Side-chain replacements in a minibinder against a bacterial plasmid maintenance system killer

The target was the bacterial plasmid maintenance system killer protein, with this sequence: MDVTFRTRRLQRNFEKSERAIRQWGKDVARKYITRVTQLHAVPDFQTAGKIRAMKLHRLKGDKQGRWSIHLTGRWRLIVTEGSSEEHVVIEEVSNHYDQ

The starting design was a minibinder of 94 residues: QRKEKLKKLIEKMIHLFFPDKDDELYKALLSLLDEVKSGKATEESFENVLEVIKEEGDKDAFEILFLLLAASSKSSRSLFEKLYNEQEKIFEDQ

Backbone model:
Amino acid sequence: MDVTFRTRRLQRNFEKSERAIRQWGKDVARKYITRVTQLHAVPDFQTAGKIRAMKLHRLKGDKQGRWSIHLTGRWRLIVTEGSSEEHVVIEEVSNHYDQ
Amino acid sequence: QRKEKLKKLIEKMIHLFFPDKDDELYKALLSLLDEVKSGKATEESFENVLEVIKEEGDKDAFEILFLLLAASSKSSRSLFEKLYNEQEKIFEDQ
Repeated sequence: MDVTFRTRRLQRNFEKSERAIRQWGKDVARKYITRVTQLHAVPDFQTAGKIRAMKLHRLKGDKQGRWSIHLTGRWRLIVTEGSSEEHVVIEEVSNHYDQ
Repeated sequence: QRKEKLKKLIEKMIHLFFPDKDDELYKALLSLLDEVKSGKATEESFENVLEVIKEEGDKDAFEILFLLLAASSKSSRSLFEKLYNEQEKIFEDQ
């Protein structure tokens, strides 16, 4: 897919793993890099949904069209559809989305 | 183009996740990456690396194997689904 980042910090954390490790710790940082790389590898959201480990799903009741991707433990990668189903925007990494 | 970018990302992941060059997972994954780059990777190549991953029980290595399949010019839907199903057998649900 075409992968873009809402913030420069999210982009730098993908490009420079030591920055991600400082912010989120080793385990979350590794999963973040893995998930963003997997999004690069698949053509669209439909195909991303077939990667069971992602547990890709829409956030319940969300009006902003946000999707949750599993990282580890309670940590989630939040994304949205960009200009098309072939474009994903990396929005947030968070530990308070349990759904 | 896209697959070349993906191969570069995978190489960085292998070095990041397995920094010890004597690690059996490092050697197996990097060898498979080299076969993917040269167009010589086969279904057996992926299955042999899967067996090393299963012995180590490493979830990160398994996900890198998926990425290597996606980067392969010979990717197949059946091999992709086989590897995904093996993940469910090897690792606990979250």

All structures and binding outcomes here were predicted by computation, and none was measured in an experiment.

The first design made the replacement Q87→H in the binder's fifth helix, where the glutamine only grazed target A53. Computed binding stayed about level, and the starting design remained the running best. The histidine lay loosely against target I51 and A53, and elsewhere binder K5 met target H40. One marginal polar contact had apparently been traded for another.

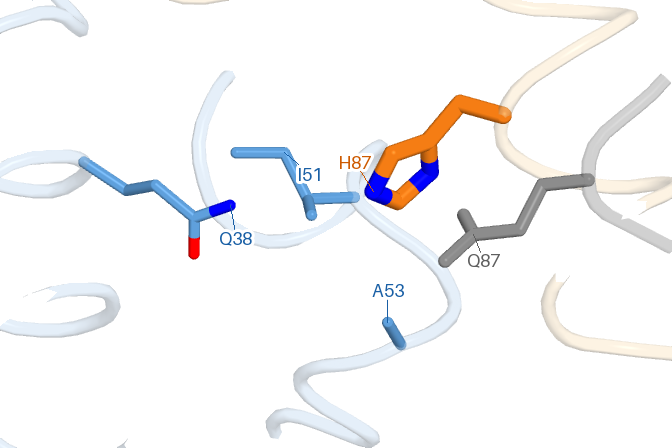
Q87→H near target Q38, I51 and A53, with the old side chain in gray, the new one in orange and the target's residues in blue. In every panel, a dashed line is a polar contact in that particular model; the text goes by what most predictions agree on, which may be fewer bonds.

Next came F17→Y in the binder's first helix. The phenylalanine rested against target R30, and its backbone made a hydrogen bond to that residue. The calculation had no real preference, so F17 stayed. The tyrosine kept the packing and hydrogen-bonded to target T34 and the backbone of R30, while binder L16 reached target I33. A hydroxyl must give up water to make such bonds, which may be why they brought no net gain.

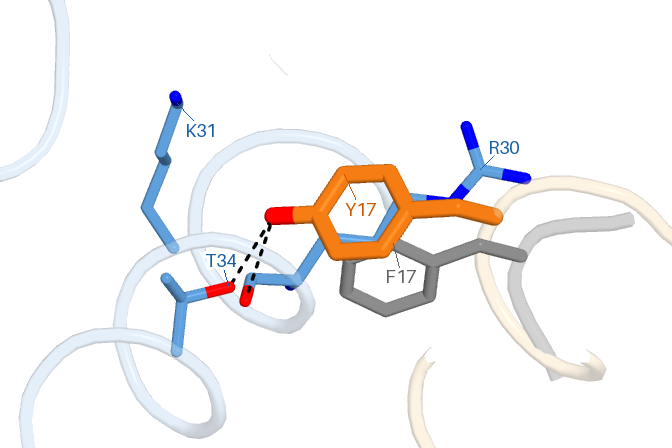
F17→Y beside target R30, K31 and T34.

A turn earlier in that helix, M13→L replaced a methionine lying against target T34 and T37. This design ranked higher and became the running best. The leucine held both threonines and added target I33, which binder L16 now touched too, although the backbone hydrogen bond from binder F17 to target R30 was lost. Leucine is branched and less flexible than methionine, and it probably made a better fit to the nonpolar surface formed by the isoleucine and the threonine methyl groups.

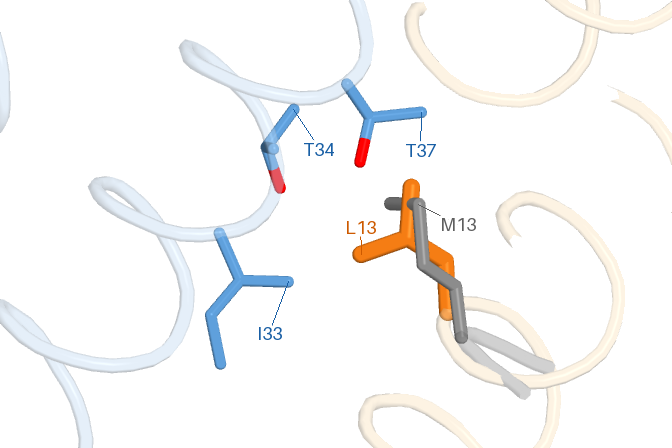
M13→L against target I33, T34 and T37.

The next design combined L9→M, A70→Q, N85→K and E88→G. Binder L9 sat against target F14 and H40, and A70, in the fourth helix, just brushed target A41. In the fifth helix, N85 had no lasting contact, whereas E88 leaned on target R52 and formed a salt bridge with it. Computed binding went up, and all four replacements passed into the running best.

M9 touched target T37 as well as F14 and H40, and Q70 settled against A41. K85 made no stable contact, G88 gave up the salt bridge, and binder Q87 gained a hydrogen bond to the backbone of target K50. The longer side chains at 9 and 70 may have filled space better, or the glycine may have let the fifth helix adjust, but no single change could be credited.

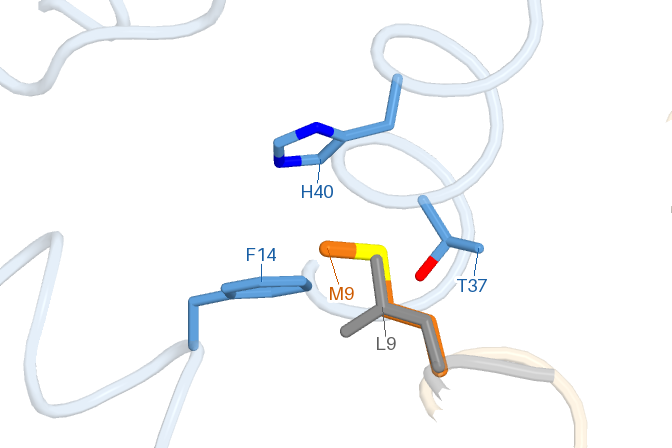
L9→M among target F14, T37 and H40.

L6→D, Y84→F, Q87→T and G88→P were then made together. Binder L6 had covered target A41, Y84 had lain against target K50, and G88 had skimmed target R52. Q87 had touched target I51 and R52 and hydrogen-bonded to the backbone of K50 and R52. The calculation strongly disfavored this design, and it was dropped. D6 only grazed target H40 and A41, P88 remained marginal at R52, and neither F84 nor T87 held on to the target. A charge at a nonpolar contact, a shorter hydrogen-bonding side chain and a proline in a helix were all plausible contributors.

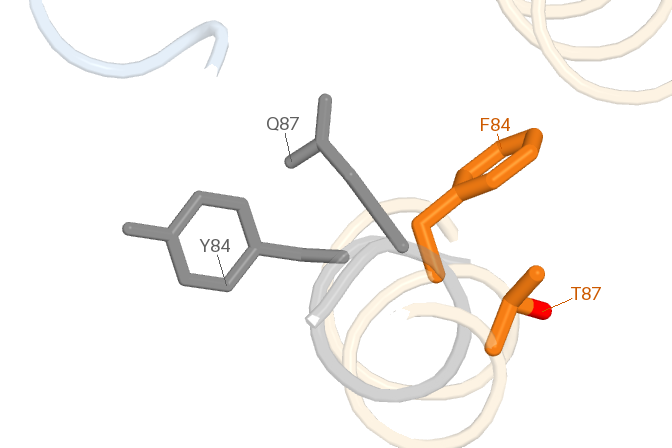
Q87→T and Y84→F, with the earlier binder superimposed on the new pose.

E63→K reversed a charge in the binder's fourth helix, where the glutamate formed salt bridges with target K31 and R35 and a hydrogen bond with target Q38. The replacement was predicted to weaken binding greatly and was not kept. The lysine put positive charge beside K31 and R35, presumably turning attraction into repulsion. The effects spread across the interface: binder L16 gained a backbone hydrogen bond to target R30, but binder M9 left target T37, and binder Y84 and Q87 lost contacts with target K50.

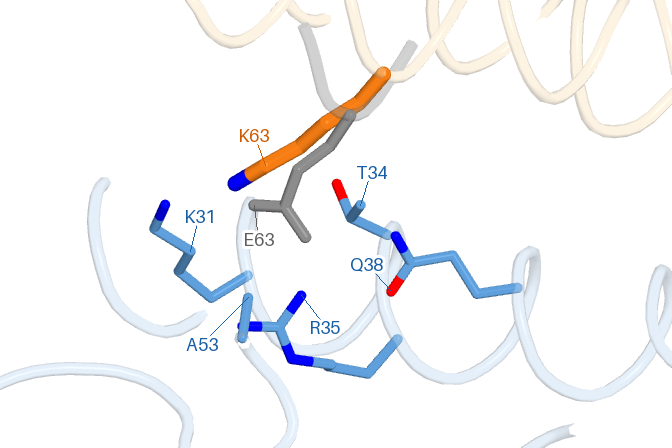
E63→K near target K31, T34, R35, Q38 and A53.

Another design carried R2→K, L13→I, L16→M and E92→L. Binder R2 had a salt bridge with target D2, and binder E92, in a loop, had one with target R52. L13 lay on target I33, T34 and T37, and L16 on target S17, R30 and I33. This combination ranked lower, leaving the running best in place. I13 and M16 kept the same neighbors, but K2 hardly reached D2 and L92 had no steady partner. The lost ion pairs could have been responsible, as could a poorer fit of β-branched isoleucine in the helix.

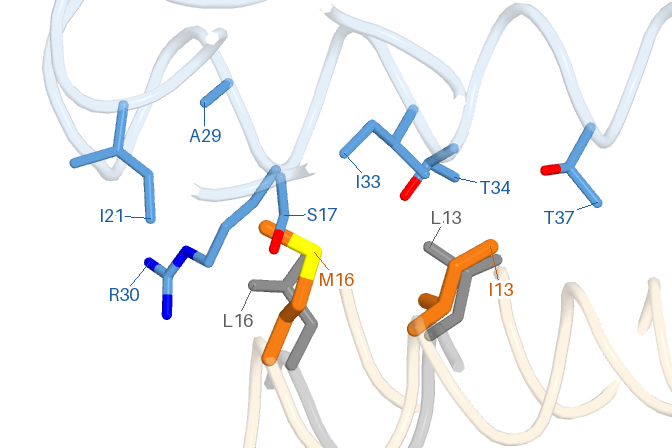
L16→M and L13→I with target S17, I21, A29, R30, I33, T34 and T37.

E92→D shortened the binder's loop glutamate that paired with target R52. Computed binding was essentially unchanged, and E92 was retained. The aspartate made the same salt bridge, probably because a loop and a long arginine side chain could together absorb the loss of one methylene group.

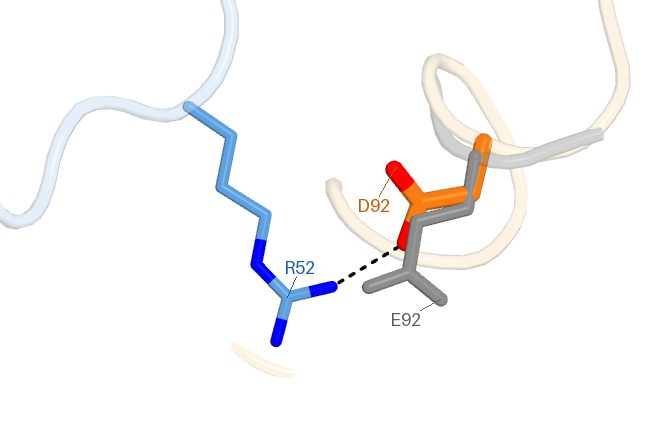
E92→D beside target R52.

R2→K was then tried alone, at the binder arginine that formed the salt bridge with target D2. It ranked about equal to the running best and was not carried forward. The lysine made no persistent contact, so this ion pair near the ends of both chains seemed to be worth little. That suggested the earlier decline with R2→K owed more to the accompanying changes at 13, 16 or 92.

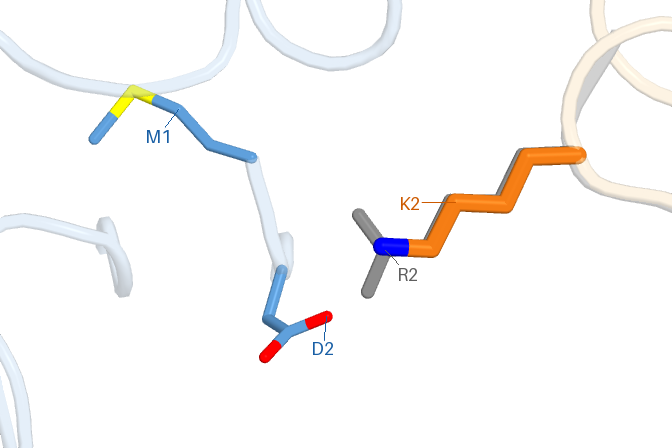
R2→K near target M1 and D2.

With E63→W, a large aromatic side chain took the place of the binder glutamate that engaged target K31, R35 and Q38. Computed binding went down sharply, and E63 stayed. The tryptophan lay against target I51 and A53 instead. Binder L16 gained a backbone hydrogen bond to target R30, while binder F91 lost target A53 and Q87 lost its bond to the backbone of target R52. Since a neutral replacement, like the positive one, carried a heavy penalty, the carboxylate itself probably mattered, although the ring may also have crowded the fifth helix.

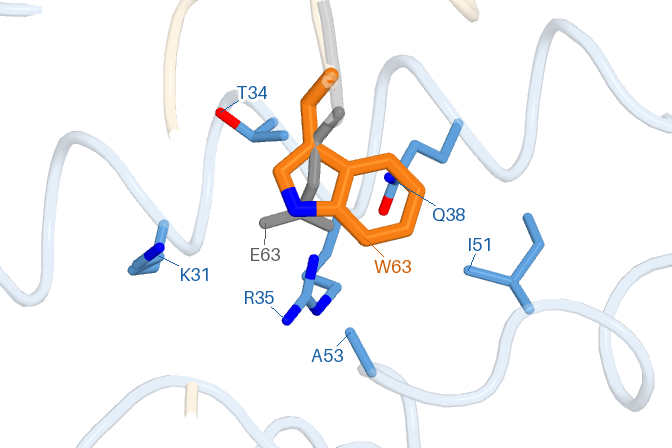
E63→W among target K31, T34, R35, Q38, I51 and A53.

F17→Y was revisited in the current running best, where binder F17 simply rested on target R30. The replacement was predicted neither to improve nor to impair binding appreciably, and it was set aside. As before, the tyrosine kept the packing and hydrogen-bonded to target T34 and the R30 backbone. In both backgrounds the hydroxyl appeared to be tolerated without being needed.

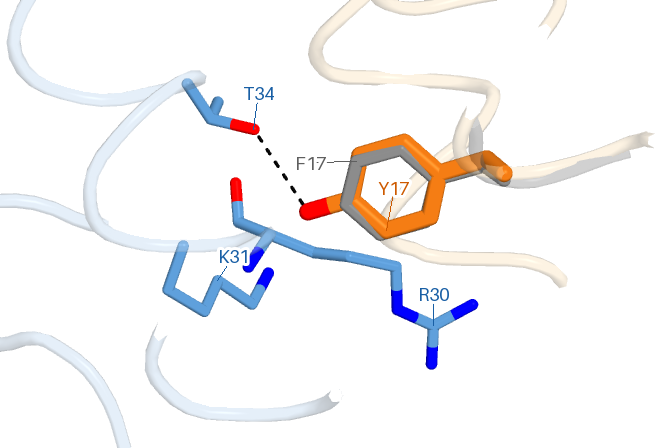
F17→Y with target R30, K31 and T34.

L67→F enlarged a leucine in the binder's fourth helix that was seated against target T37 and Q38. The design ranked far lower and was discarded. The phenylalanine kept those neighbors and added target T34, but binder E63 lost its hydrogen bond to target Q38, and binder Q87 lost its bonds to the backbone of target K50 and R52. The ring was probably too bulky for this spot and displaced the polar contacts around it.

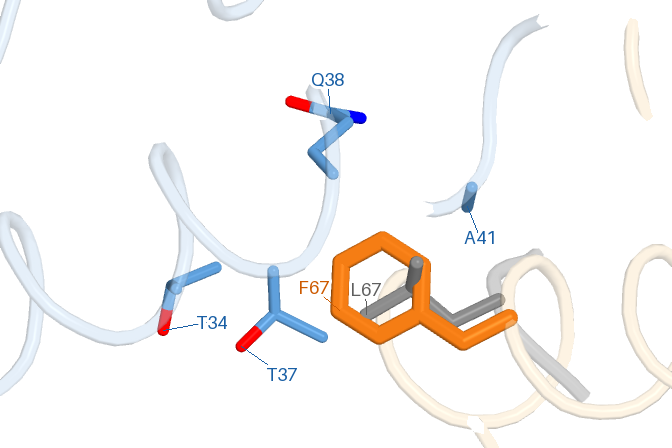
L67→F against target T34, T37, Q38 and A41.

Q87→E exchanged an amide for a carboxylate of nearly the same shape. The binder's glutamine had touched target I51 and R52 and hydrogen-bonded to the backbone of K50 and R52. The calculation favored the replacement, and this design became the running best. E87 stayed against R52, formed a salt bridge with it and hydrogen-bonded to the backbone of R52 and A53. Binder Y84 now bonded to the K50 backbone, touched R52 and made a backbone hydrogen bond to it. A negative charge likely suited this basic stretch of the target, offering an ion pair that neither glutamine nor the earlier histidine could make.

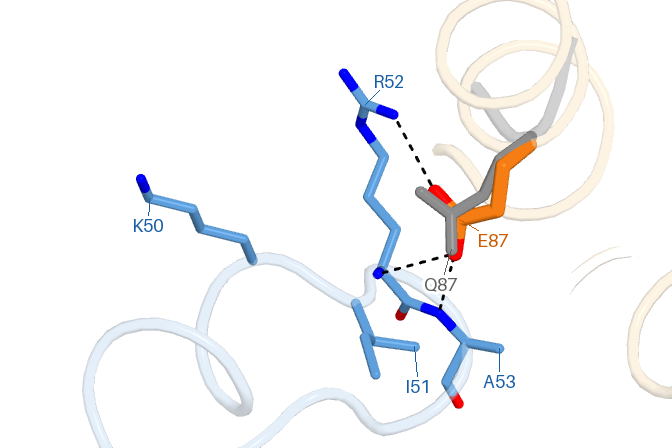
Q87→E beside target K50, I51, R52 and A53.

The following design introduced L6→F, K12→L, L13→G and L67→R. Binder L6 had contacted target A41, and K12 had lightly touched target E15. L13 had covered target I33, T34 and T37, and L67 target T37 and Q38. The set was predicted to impair binding severely and was not adopted. The binder could not be placed reliably, so there were no new contacts to interpret. Removing the side chain at 13 and putting a charge at 67 may have dismantled the central nonpolar patch, though neither was tested alone.

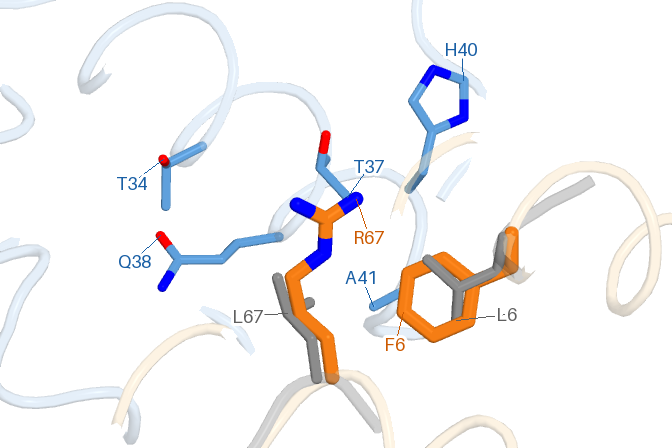
L67→R and L6→F with target T34, T37, Q38, H40 and A41, the variant superimposed on the earlier design's pose.

F17→D, D60→Q, L67→N and G88→E came next. In the running best, F17 lay on target R30, D60 formed a salt bridge with target K31, L67 met target T37 and Q38, and G88 grazed target R52. Computed binding fell steeply, and the running best stood. Here too the binder's position was uncertain. Making hydrophobic contacts polar while neutralizing the partner of K31 could account for the result, but the individual effects could not be separated.

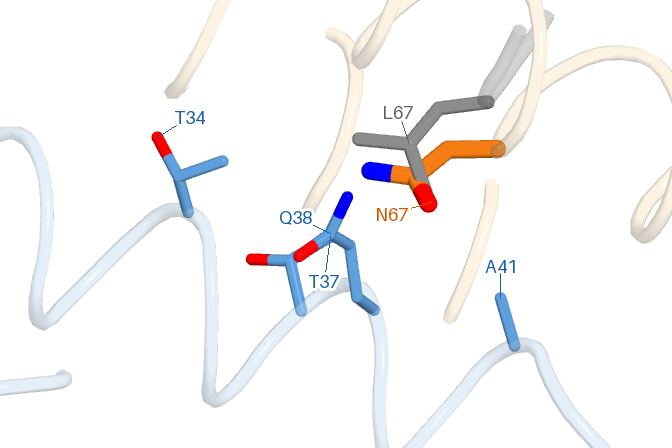
L67→N near target T34, T37, Q38 and A41.

F17→W put a larger ring where the binder's phenylalanine rested on target R30. It was heavily disfavored by the calculation, and F17 remained. The tryptophan touched target R30 and K31 and hydrogen-bonded to T34, and binder L16 gained a backbone bond to R30. Across the interface, however, Y84 lost its hydrogen bond to the backbone of target K50, and E87 lost those to the backbone of R52 and A53. Given that tyrosine had been tolerated, the wider indole probably shifted the binder at the expense of the fifth helix.

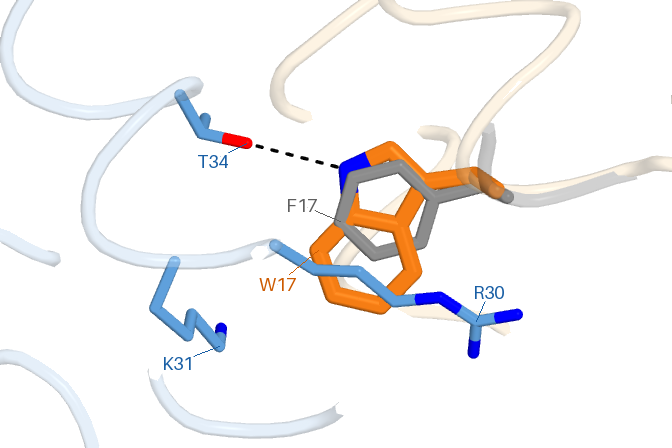
F17→W beside target R30, K31 and T34.

A further design brought together L13→F, L67→G, Q70→W and Y84→F. Binder L13 had occupied the patch at target I33, T34 and T37, L67 had adjoined target T37 and Q38, and Q70 had touched target A41. Y84 had been hydrogen-bonded to target K50 and R52 and had also leaned on R52. This design ranked far below the running best and was left behind. With no dependable arrangement of the complex, the cause was open: added bulk at 13 and 70, a cavity at 67 and the missing hydroxyl at 84 were all candidates.

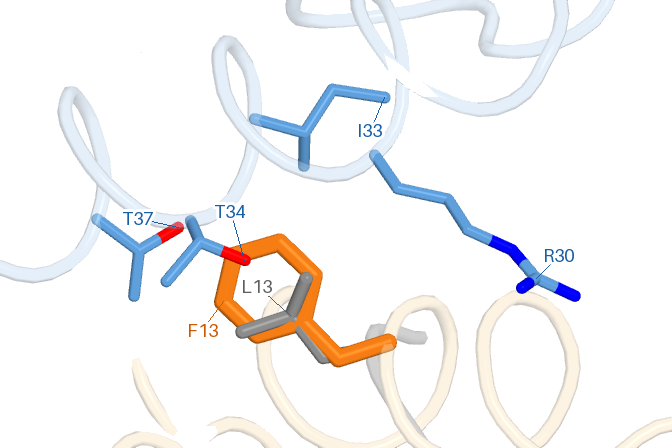
L13→F with target R30, I33, T34 and T37.

L13→P placed a proline in the binder's first helix, at the leucine that spanned target I33, T34 and T37. Computed binding went down by a wide margin, and L13 was kept. The proline touched only I33. Binder K12 picked up I33 and a hydrogen bond to the backbone of target E15, while Y84 lost its bond to the backbone of target K50 and F91 came away from target R52. Proline has a short reach and lacks a backbone amide hydrogen, so it likely both uncovered the threonines and distorted the helix.

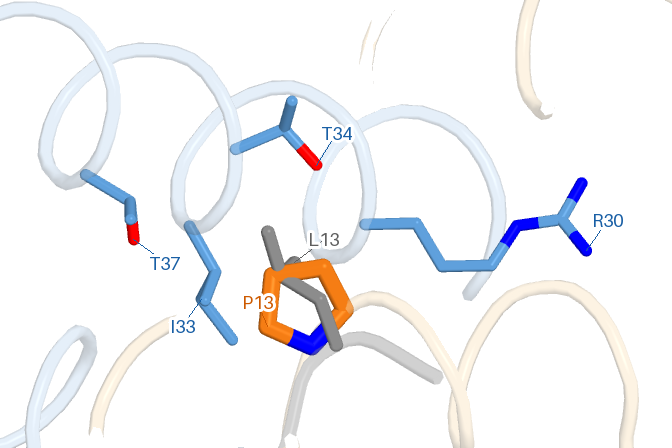
L13→P near target R30, I33, T34 and T37.

The best design overall was the one produced by Q87→E, which also carried M13→L, L9→M, A70→Q, N85→K and E88→G. It ranked far higher than the starting design, and its interface was predicted with confidence. Its sequence was: QRKEKLKKMIEKLIHLFFPDKDDELYKALLSLLDEVKSGKATEESFENVLEVIKEEGDKDAFEILFLLLQASSKSSRSLFEKLYKEEGKIFEDQ

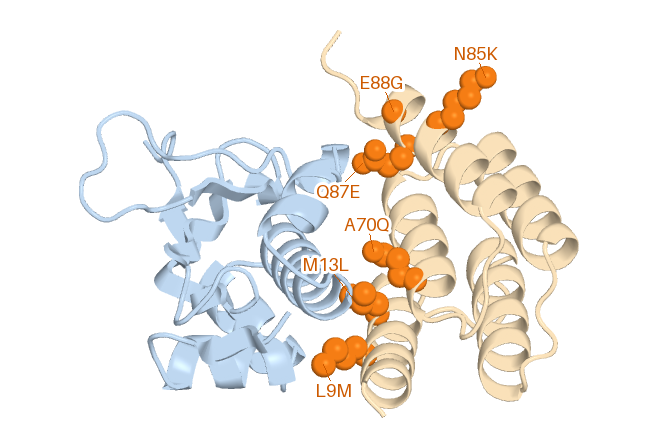
The whole final complex, with the target in pale blue, the binder in pale orange and the side chains that differ from the start as orange spheres.

For this target, the predictions favored medium-sized nonpolar side chains against the helical surface running from I33 to A41. Leucines at binder 13 and 67 formed the center, flanked by L6, M9, L16 and Q70, although M9 and Q70 were only ever introduced as part of a group. At binder 17, phenylalanine or tyrosine suited target R30.

Around that center, the predictions favored acidic side chains facing the target's basic ones: E63 at K31 and R35, and E87 at R52. Binder D60 also paired with K31, and Y84 and F91 helped hold the target's K50 to A53 stretch, but none of these was replaced alone. Binder 92 accepted either acid, and the salt bridge from binder 2 appeared dispensable. What the calculation disfavored was losing the carboxylate at 63, a proline at 13, and oversized rings such as tryptophan at 17 or phenylalanine at 67, whose extra local contacts came with the loss of hydrogen bonds elsewhere.